# Designing a minibinder for a DUF1854 domain-containing protein

The target is a DUF1854 domain-containing protein from unclassified Limnohabitans.

Target sequence: MTQLMNFQFDQGSSGRWFYVSAEGRQHDNVLAVRSFPVAAPEEGIAIVDVDGKELLWISHLNLLTEALRANILKAMAQREFMPQILKLYGVSGFVAPSTWDIETDRGRTKLLLKGEEDIRRLSGTVLLVTDGHGVQFLIRDLAQMDRHSRKLLDRFL

Starting binder: SIEEQIHAQAQEKYKAFAKYYRLYQKLRNDVDNLTEAEADEYNALWRQIQAIDAFIEEKQKELAALQ

In silico complex, binder last:
Amino acid sequence: MTQLMNFQFDQGSSGRWFYVSAEGRQHDNVLAVRSFPVAAPEEGIAIVDVDGKELLWISHLNLLTEALRANILKAMAQREFMPQILKLYGVSGFVAPSTWDIETDRGRTKLLLKGEEDIRRLSGTVLLVTDGHGVQFLIRDLAQMDRHSRKLLDRFL
Amino acid sequence: SIEEQIHAQAQEKYKAFAKYYRLYQKLRNDVDNLTEAEADEYNALWRQIQAIDAFIEEKQKELAALQ
Repeated sequence: MTQLMNFQFDQGSSGRWFYVSAEGRQHDNVLAVRSFPVAAPEEGIAIVDVDGKELLWISHLNLLTEALRANILKAMAQREFMPQILKLYGVSGFVAPSTWDIETDRGRTKLLLKGEEDIRRLSGTVLLVTDGHGVQFLIRDLAQMDRHSRKLLDRFL
Repeated sequence: SIEEQIHAQAQEKYKAFAKYYRLYQKLRNDVDNLTEAEADEYNALWRQIQAIDAFIEEKQKELAALQ
């Protein structure tokens, strides 16, 4: 009979996750991190603290109760990474509102830019673009953008 | 060993990821207080994590090839 792991992993009222060990020690603001996200997404899940210290190693999700497995998966899914803009194919106009036809790391899509205030320069190379639905897109490095994309972007910057 | 290399890189990933997530939360919830250095660090940590994931994937392929 396979013995299931004994610990608590739950979301607090703030939306942050906490971990309680089998010995009853509580750790707040923890993360669940996949060690093998491509090759073995259900194996090697670590619960880590705010400094990245490994608190628990979960060798496989099948060692968890259904409730714990659901919580671990929820925590990892809620950390949705920010879509990255890789390329601009075109814009509907250079005065907001403007619809941008873009390539992202999640595929090609359209971004509605409601106003120029929705473009924020975070550093010399990093932009944050918030679309009309509240989705945040990141340009991680303006210097790496192709010439056409940069020419279009420069009209808004 | 290959397994020890994977384990060591996983530990580095956890440290990088904790820092990355803290900056991500600041970007999402308090962007007015995000400095340029923090934005650049956010991307540097993302690149480090991508590199670690690529390394671990390659080492897992090496282990599979030895079987």

All structures and outcomes described here are computed predictions, not laboratory measurements.

## The target's Phe36 loop and nearby strands

Step 1, L34V/Q60V, gives a better predicted binder than the starting design. The binder's Gln60 lay against target Phe36 and Ala39; valine keeps only Phe36, but its nonpolar side chain may suit that ring better. In the binder's loop, Val34 gives up leucine's faint contact with target Leu122. Either swap could be responsible. Both are carried forward into the reference, the best design so far, which changes only when a step improves on it.

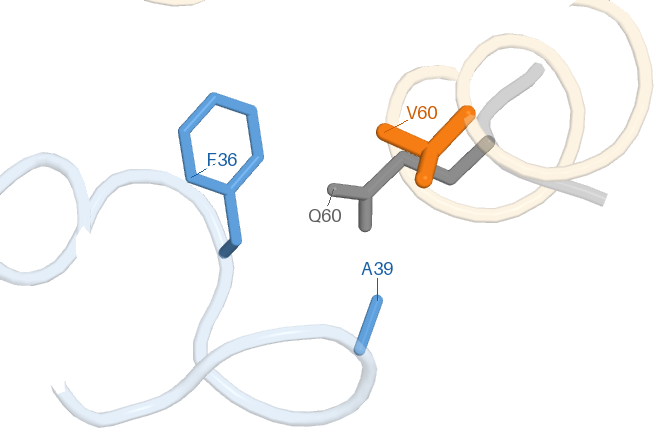
Q60V beside target Phe36 and Ala39, with the old side chain gray, the new one orange and target residues blue. Dashes in these pictures mark polar contacts in a single prediction; the text follows the consensus of the predictions, so the two can differ.

In step 2, K13G/D53Y is far less likely to bind, by the model. The binder's Lys13 loses its hydrogen bond to the backbone of target Arg34 on becoming glycine. Binder Tyr53 bonds to that backbone instead and keeps aspartate's contact with target Pro37. Glycine's poor helix-forming tendency may help explain why the exchange falls short.

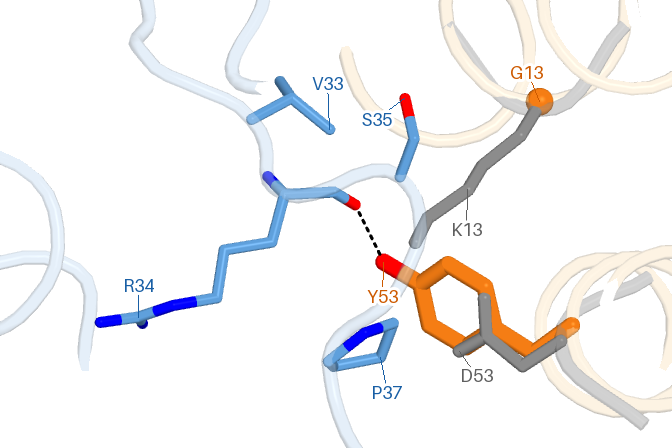
K13G and D53Y near target Val33, Arg34, Ser35 and Pro37.

Step 3, Y21I/Y42F, is about as good a predicted binder as the reference and is not kept. The binder's Ile21 preserves tyrosine's contacts with target Leu31 and Arg79 and adds Phe81. Its Phe42 still rests on target Leu138 but lacks the hydroxyl that bonded to Glu80. Nonpolar packing seems to matter more here than either hydroxyl.

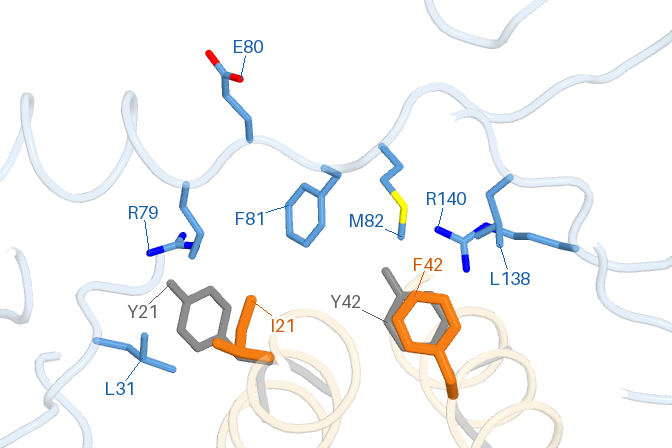
Y21I and Y42F with target Leu31, Arg79, Glu80, Phe81 and Leu138.

Y14R/N43Q, step 4, makes a much poorer predicted binder. The binder's Tyr14 covered target Val33, Ala46, Val48, Gly52 and Glu54 and hydrogen-bonded to Ser35. Arginine forms a salt bridge with Glu54 and reaches Trp57, but loses Val33, Gly52 and Ser35; a flexible, charged chain probably suits this largely nonpolar patch less than a ring. Lengthening binder Asn43 to glutamine also removes its hydrogen bonds to the side chain and backbone of target Arg140.

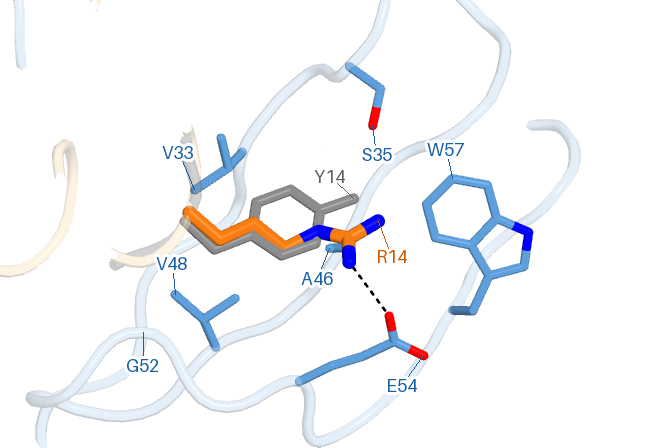
Y14R among target Val33, Ala46, Val48, Glu54 and Trp57.

With A10I/F17Q in step 5, the design is more likely to bind, by the model, and becomes the reference. The binder's Ala10 only grazed target Ser35, whereas isoleucine settles against Ser35 and Phe36. Binder Gln17 retains phenylalanine's contacts with target Val33 and Arg79 but loses Leu31. Filling the space beside Phe36 is a plausible source of the gain, though neither swap is tested alone.

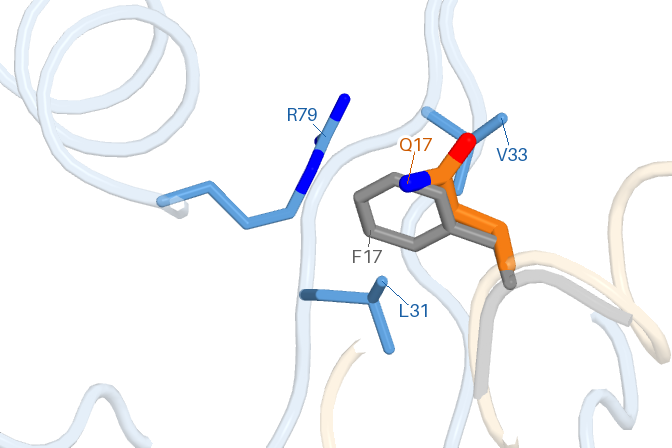
F17Q beside target Leu31, Val33 and Arg79.

## Contacts along the binder's two helices

Step 6, Y42W/N43W, yields a poorer predicted binder. The binder's Trp42 keeps target Leu138 and trades the hydrogen bond to Glu80 for contact with Met82. Its Trp43 lies against target Arg140 without asparagine's hydrogen bonds. The added bulk apparently cannot replace those polar contacts.

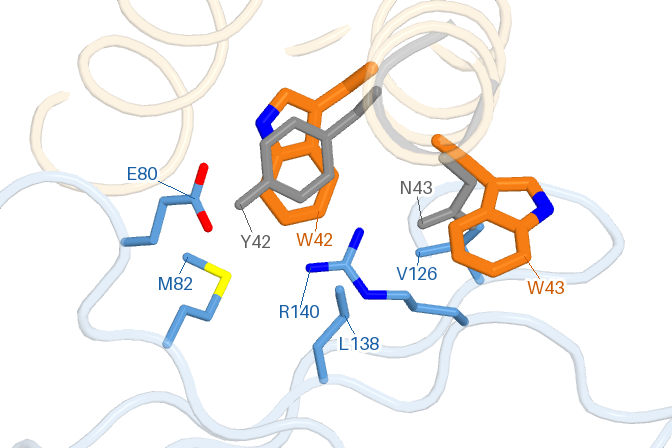
Y42W and N43W near target Glu80, Met82, Leu138 and Arg140.

Step 7, Q5E/V60L, leaves the design about as likely to bind, by the model, so the reference stands. Binder position 5 makes no lasting contact with either side chain. The binder's Leu60 meets target Phe36 as valine did, while its Ile6 loses touch with that ring, so there may be little net change in packing.

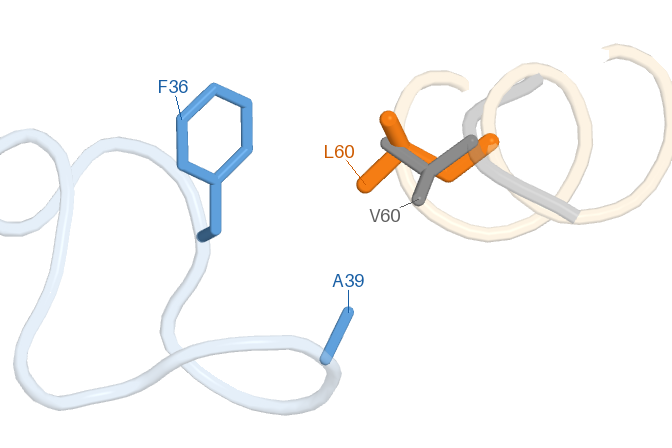
V60L next to target Phe36 and Ala39.

A39P/D53N in step 8 is a far poorer predicted binder. The binder's Ala39 sat against target Leu122, and proline extends that contact to Ser123 and Val126. Proline lacks a backbone amide hydrogen, however, and may strain the second helix. Binder Asn53 keeps target Pro37 but gives up aspartate's charge, which could also contribute.

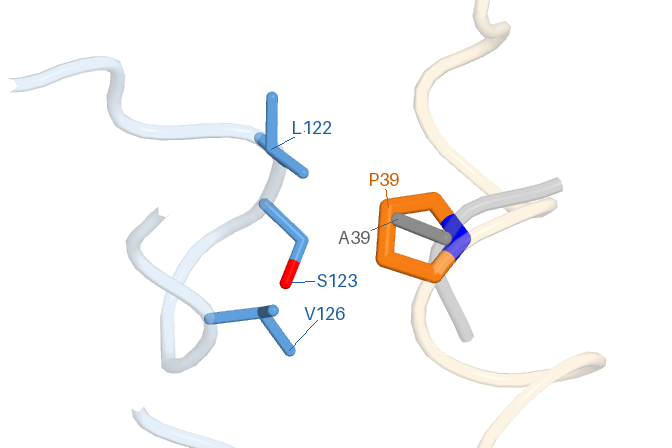
A39P against target Leu122, Ser123 and Val126.

Step 9, Q25L/A39E, makes the design much less likely to bind, by the model. The binder shifts on the target, and its Glu39 holds no stable contact where alanine met target Leu122. A longer, charged side chain may fit poorly against that leucine. Binder position 25 merely brushes target Arg16 before and after.

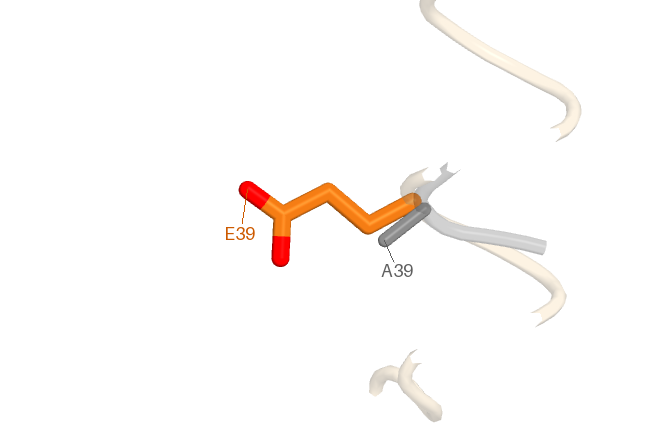
A39E, with the old binder overlaid on the new pose and no target residue close enough to be drawn.

For step 10, Y21W/E57F, the result is a much poorer predicted binder. Previously, the binder's Tyr21 lay against target Leu31 and Arg79, and its Glu57 against target Val38. Both replacements are bulkier, but the model cannot place this binder reliably, so there are no new contacts to explain the loss.

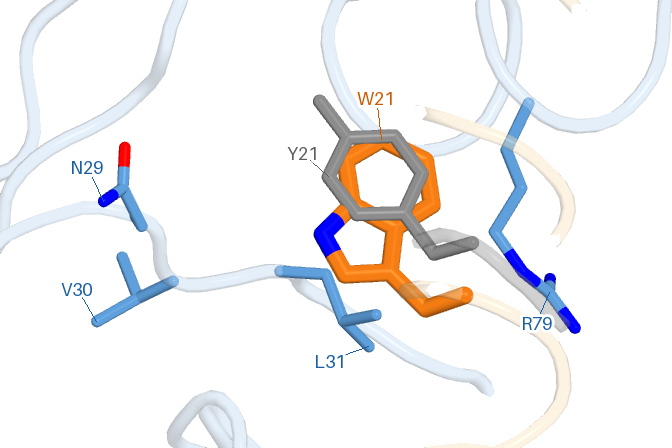
Y21W near target Asn29, Val30, Leu31 and Arg79.

I10Y/A39M, step 11, is far less likely to bind, by the model. It enlarges the binder residues facing target Ser35 and Phe36 at one site and Leu122 at the other. Crowding is possible at either, but the placement is too uncertain to show it.

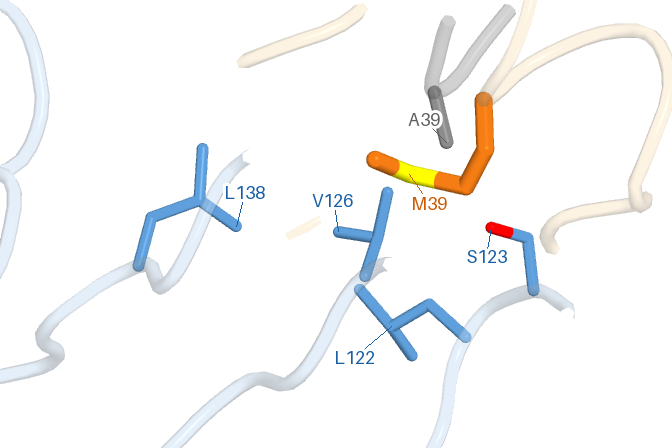
A39M near target Leu122, Ser123, Val126 and Leu138.

In step 12, Q25D/V60L gives a better predicted binder and becomes the reference. The binder's Asp25 drops glutamine's glancing contact with target Arg16, and its Leu60 takes over valine's contact with target Phe36. Binder Lys13 gains a hydrogen bond to the backbone of target Ser35 but leaves Val33. Since V60L brought no gain alongside Q5E, Asp25 may be contributing, although its contacts do not show how.

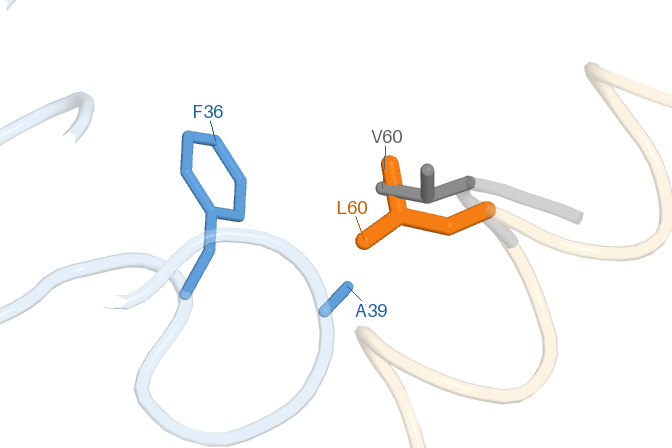
V60L beside target Phe36 and Ala39.

## Around the target's Leu122, Arg79 and Arg140

Step 13, R22I/A39H, produces a far poorer predicted binder. Isoleucine cannot make the hydrogen bond from binder Arg22 to the backbone of target Val50. Binder His39 only skims target Leu122 and its neighbours, and binder Asp40 loses its bond to target Ser123. Proline, glutamate, methionine and histidine at binder position 39 all accompany large losses, suggesting room for only a small side chain, though each comes with another swap.

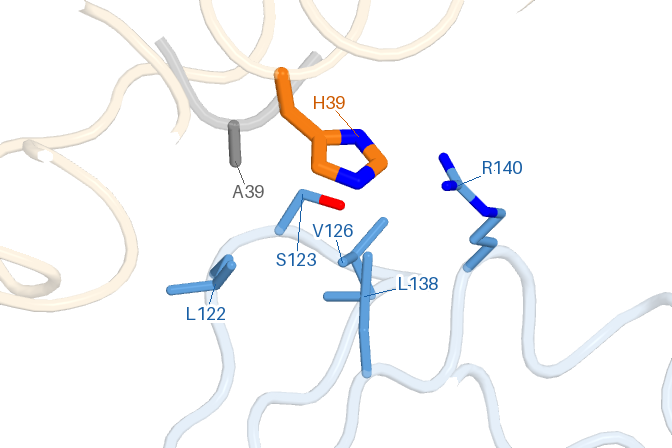
A39H among target Leu122, Ser123, Val126, Leu138 and Arg140.

Y21H/R28E in step 14 is less likely to bind, by the model. The binder's His21 keeps target Leu31 and Arg79 but is more polar than tyrosine or the isoleucine of step 3. Its Glu28 exchanges arginine's contact with target Met82 for a salt bridge to Arg79. An exposed charge pair may not repay the loss of nonpolar contact.

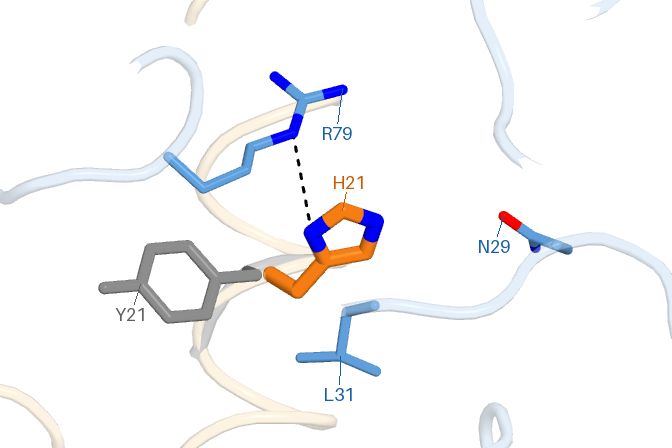
Y21H beside target Asn29, Leu31 and Arg79.

Step 15, Q17F/E57L, is a poorer predicted binder. Restoring the binder's Phe17 adds target Leu31 and Arg79 to the existing Val33 contact. Binder Leu57 stays on target Val38 but cannot make the hydrogen bond that glutamate forms in this reference with the backbone of target Ala39. That lost bond may matter, or glutamine may simply suit binder position 17 better.

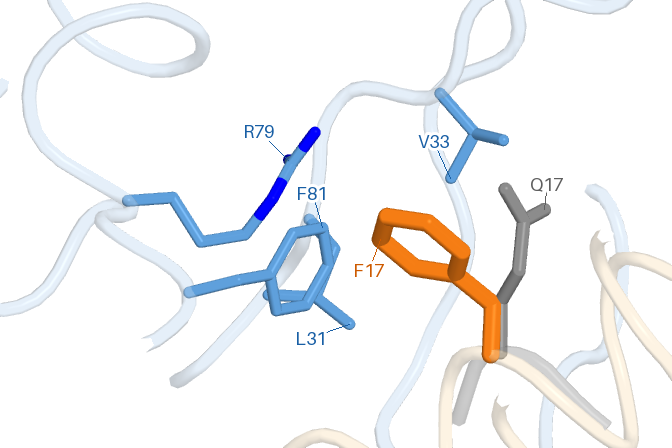
Q17F with target Leu31, Val33, Arg79 and Phe81.

With N43Y/W46E in step 16, the design is less likely to bind, by the model. The binder's Glu46 replaces tryptophan's packing on target Arg140 with a salt bridge and touches Phe81. Binder Tyr43 loses asparagine's hydrogen bonds to Arg140, and binder Tyr20 loses its bond too. Together with steps 4 and 6, this suggests that Arg140 favors asparagine's short reach and hydrogen-bonding geometry.

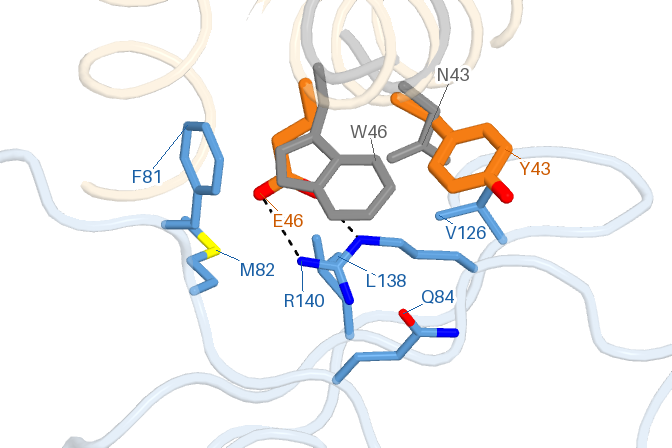
N43Y and W46E around target Phe81, Val126, Leu138 and Arg140.

Y42D/I56V, step 17, gives a poorer predicted binder. The binder's Asp42 forms a salt bridge with target Arg140 but abandons Leu138, which tyrosine covered. Its Val56 still meets target Phe36, with a smaller side chain than isoleucine. Reduced nonpolar packing at either site could explain the result.

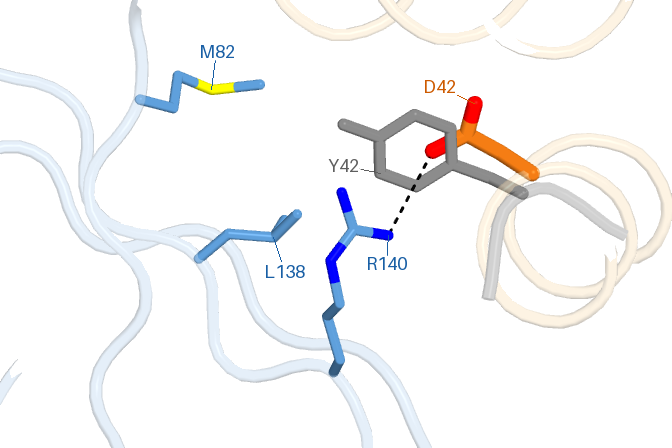
Y42D near target Met82, Leu138 and Arg140.

Step 18, Y21W/E36F, is less likely to bind, by the model. The binder's Trp21 keeps target Leu31 and Arg79 and adds Glu80, while binder Tyr24 loses contact with Arg79. Binder Phe36 retains target Ser123 and gains Leu122, but forfeits glutamate's hydrogen bond to the backbone of Gly124. A ring may suit that loop less well than a hydrogen-bond acceptor.

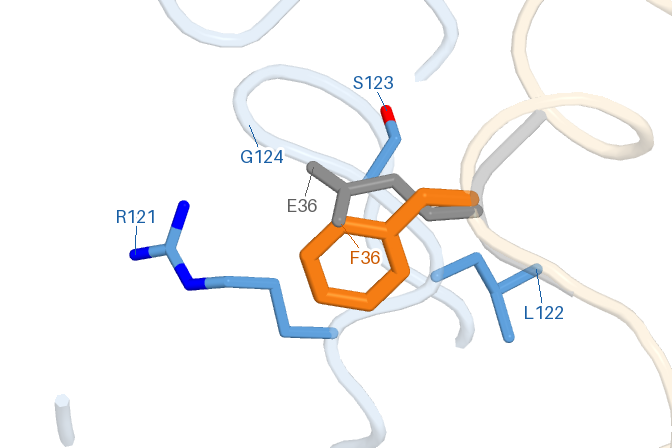
E36F beside target Arg121, Leu122, Ser123 and Gly124.

## What this target wants from a binder

The best design is the reference from step 12, a far better predicted binder than the start, with a confidently modelled interface. It carries A10I/F17Q/Q25D/L34V/Q60L.

Final binder: SIEEQIHAQIQEKYKAQAKYYRLYDKLRNDVDNVTEAEADEYNALWRQIQAIDAFIEEKLKELAALQ

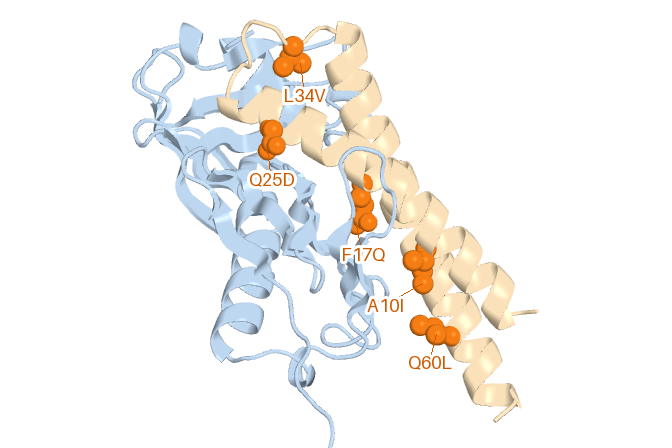
The whole final complex, with the target pale blue, the binder pale orange and the side chains that differ from the start as orange spheres.

Because the swaps come in pairs, preferences at single positions remain inferences. The predictions favor aliphatic side chains around target Phe36, supplied by the binder's Ile10, Ile56 and Leu60. They favor the ring of binder Tyr14 over target Val33, Ala46 and Val48, and a small residue, binder Ala39, against target Leu122. Binder position 21 appears to accept tyrosine or isoleucine against target Leu31 and Arg79, and position 42 tyrosine or phenylalanine against Leu138.

Among polar contacts, the predictions favor the binder's Asn43 bonded to target Arg140, with binder Tyr20 and Trp46 alongside. They also favor keeping the binder's Lys13, Arg22, Glu36 and Glu57, whose side chains hydrogen-bond to the target's backbone.

The changes to avoid, by the model, are enlarging binder position 39 or 43, placing tryptophan at 21 or glycine at 13, and giving up packing for a salt bridge. Every step that makes that last trade, at binder position 14, 28, 42 or 46, yields a poorer predicted binder.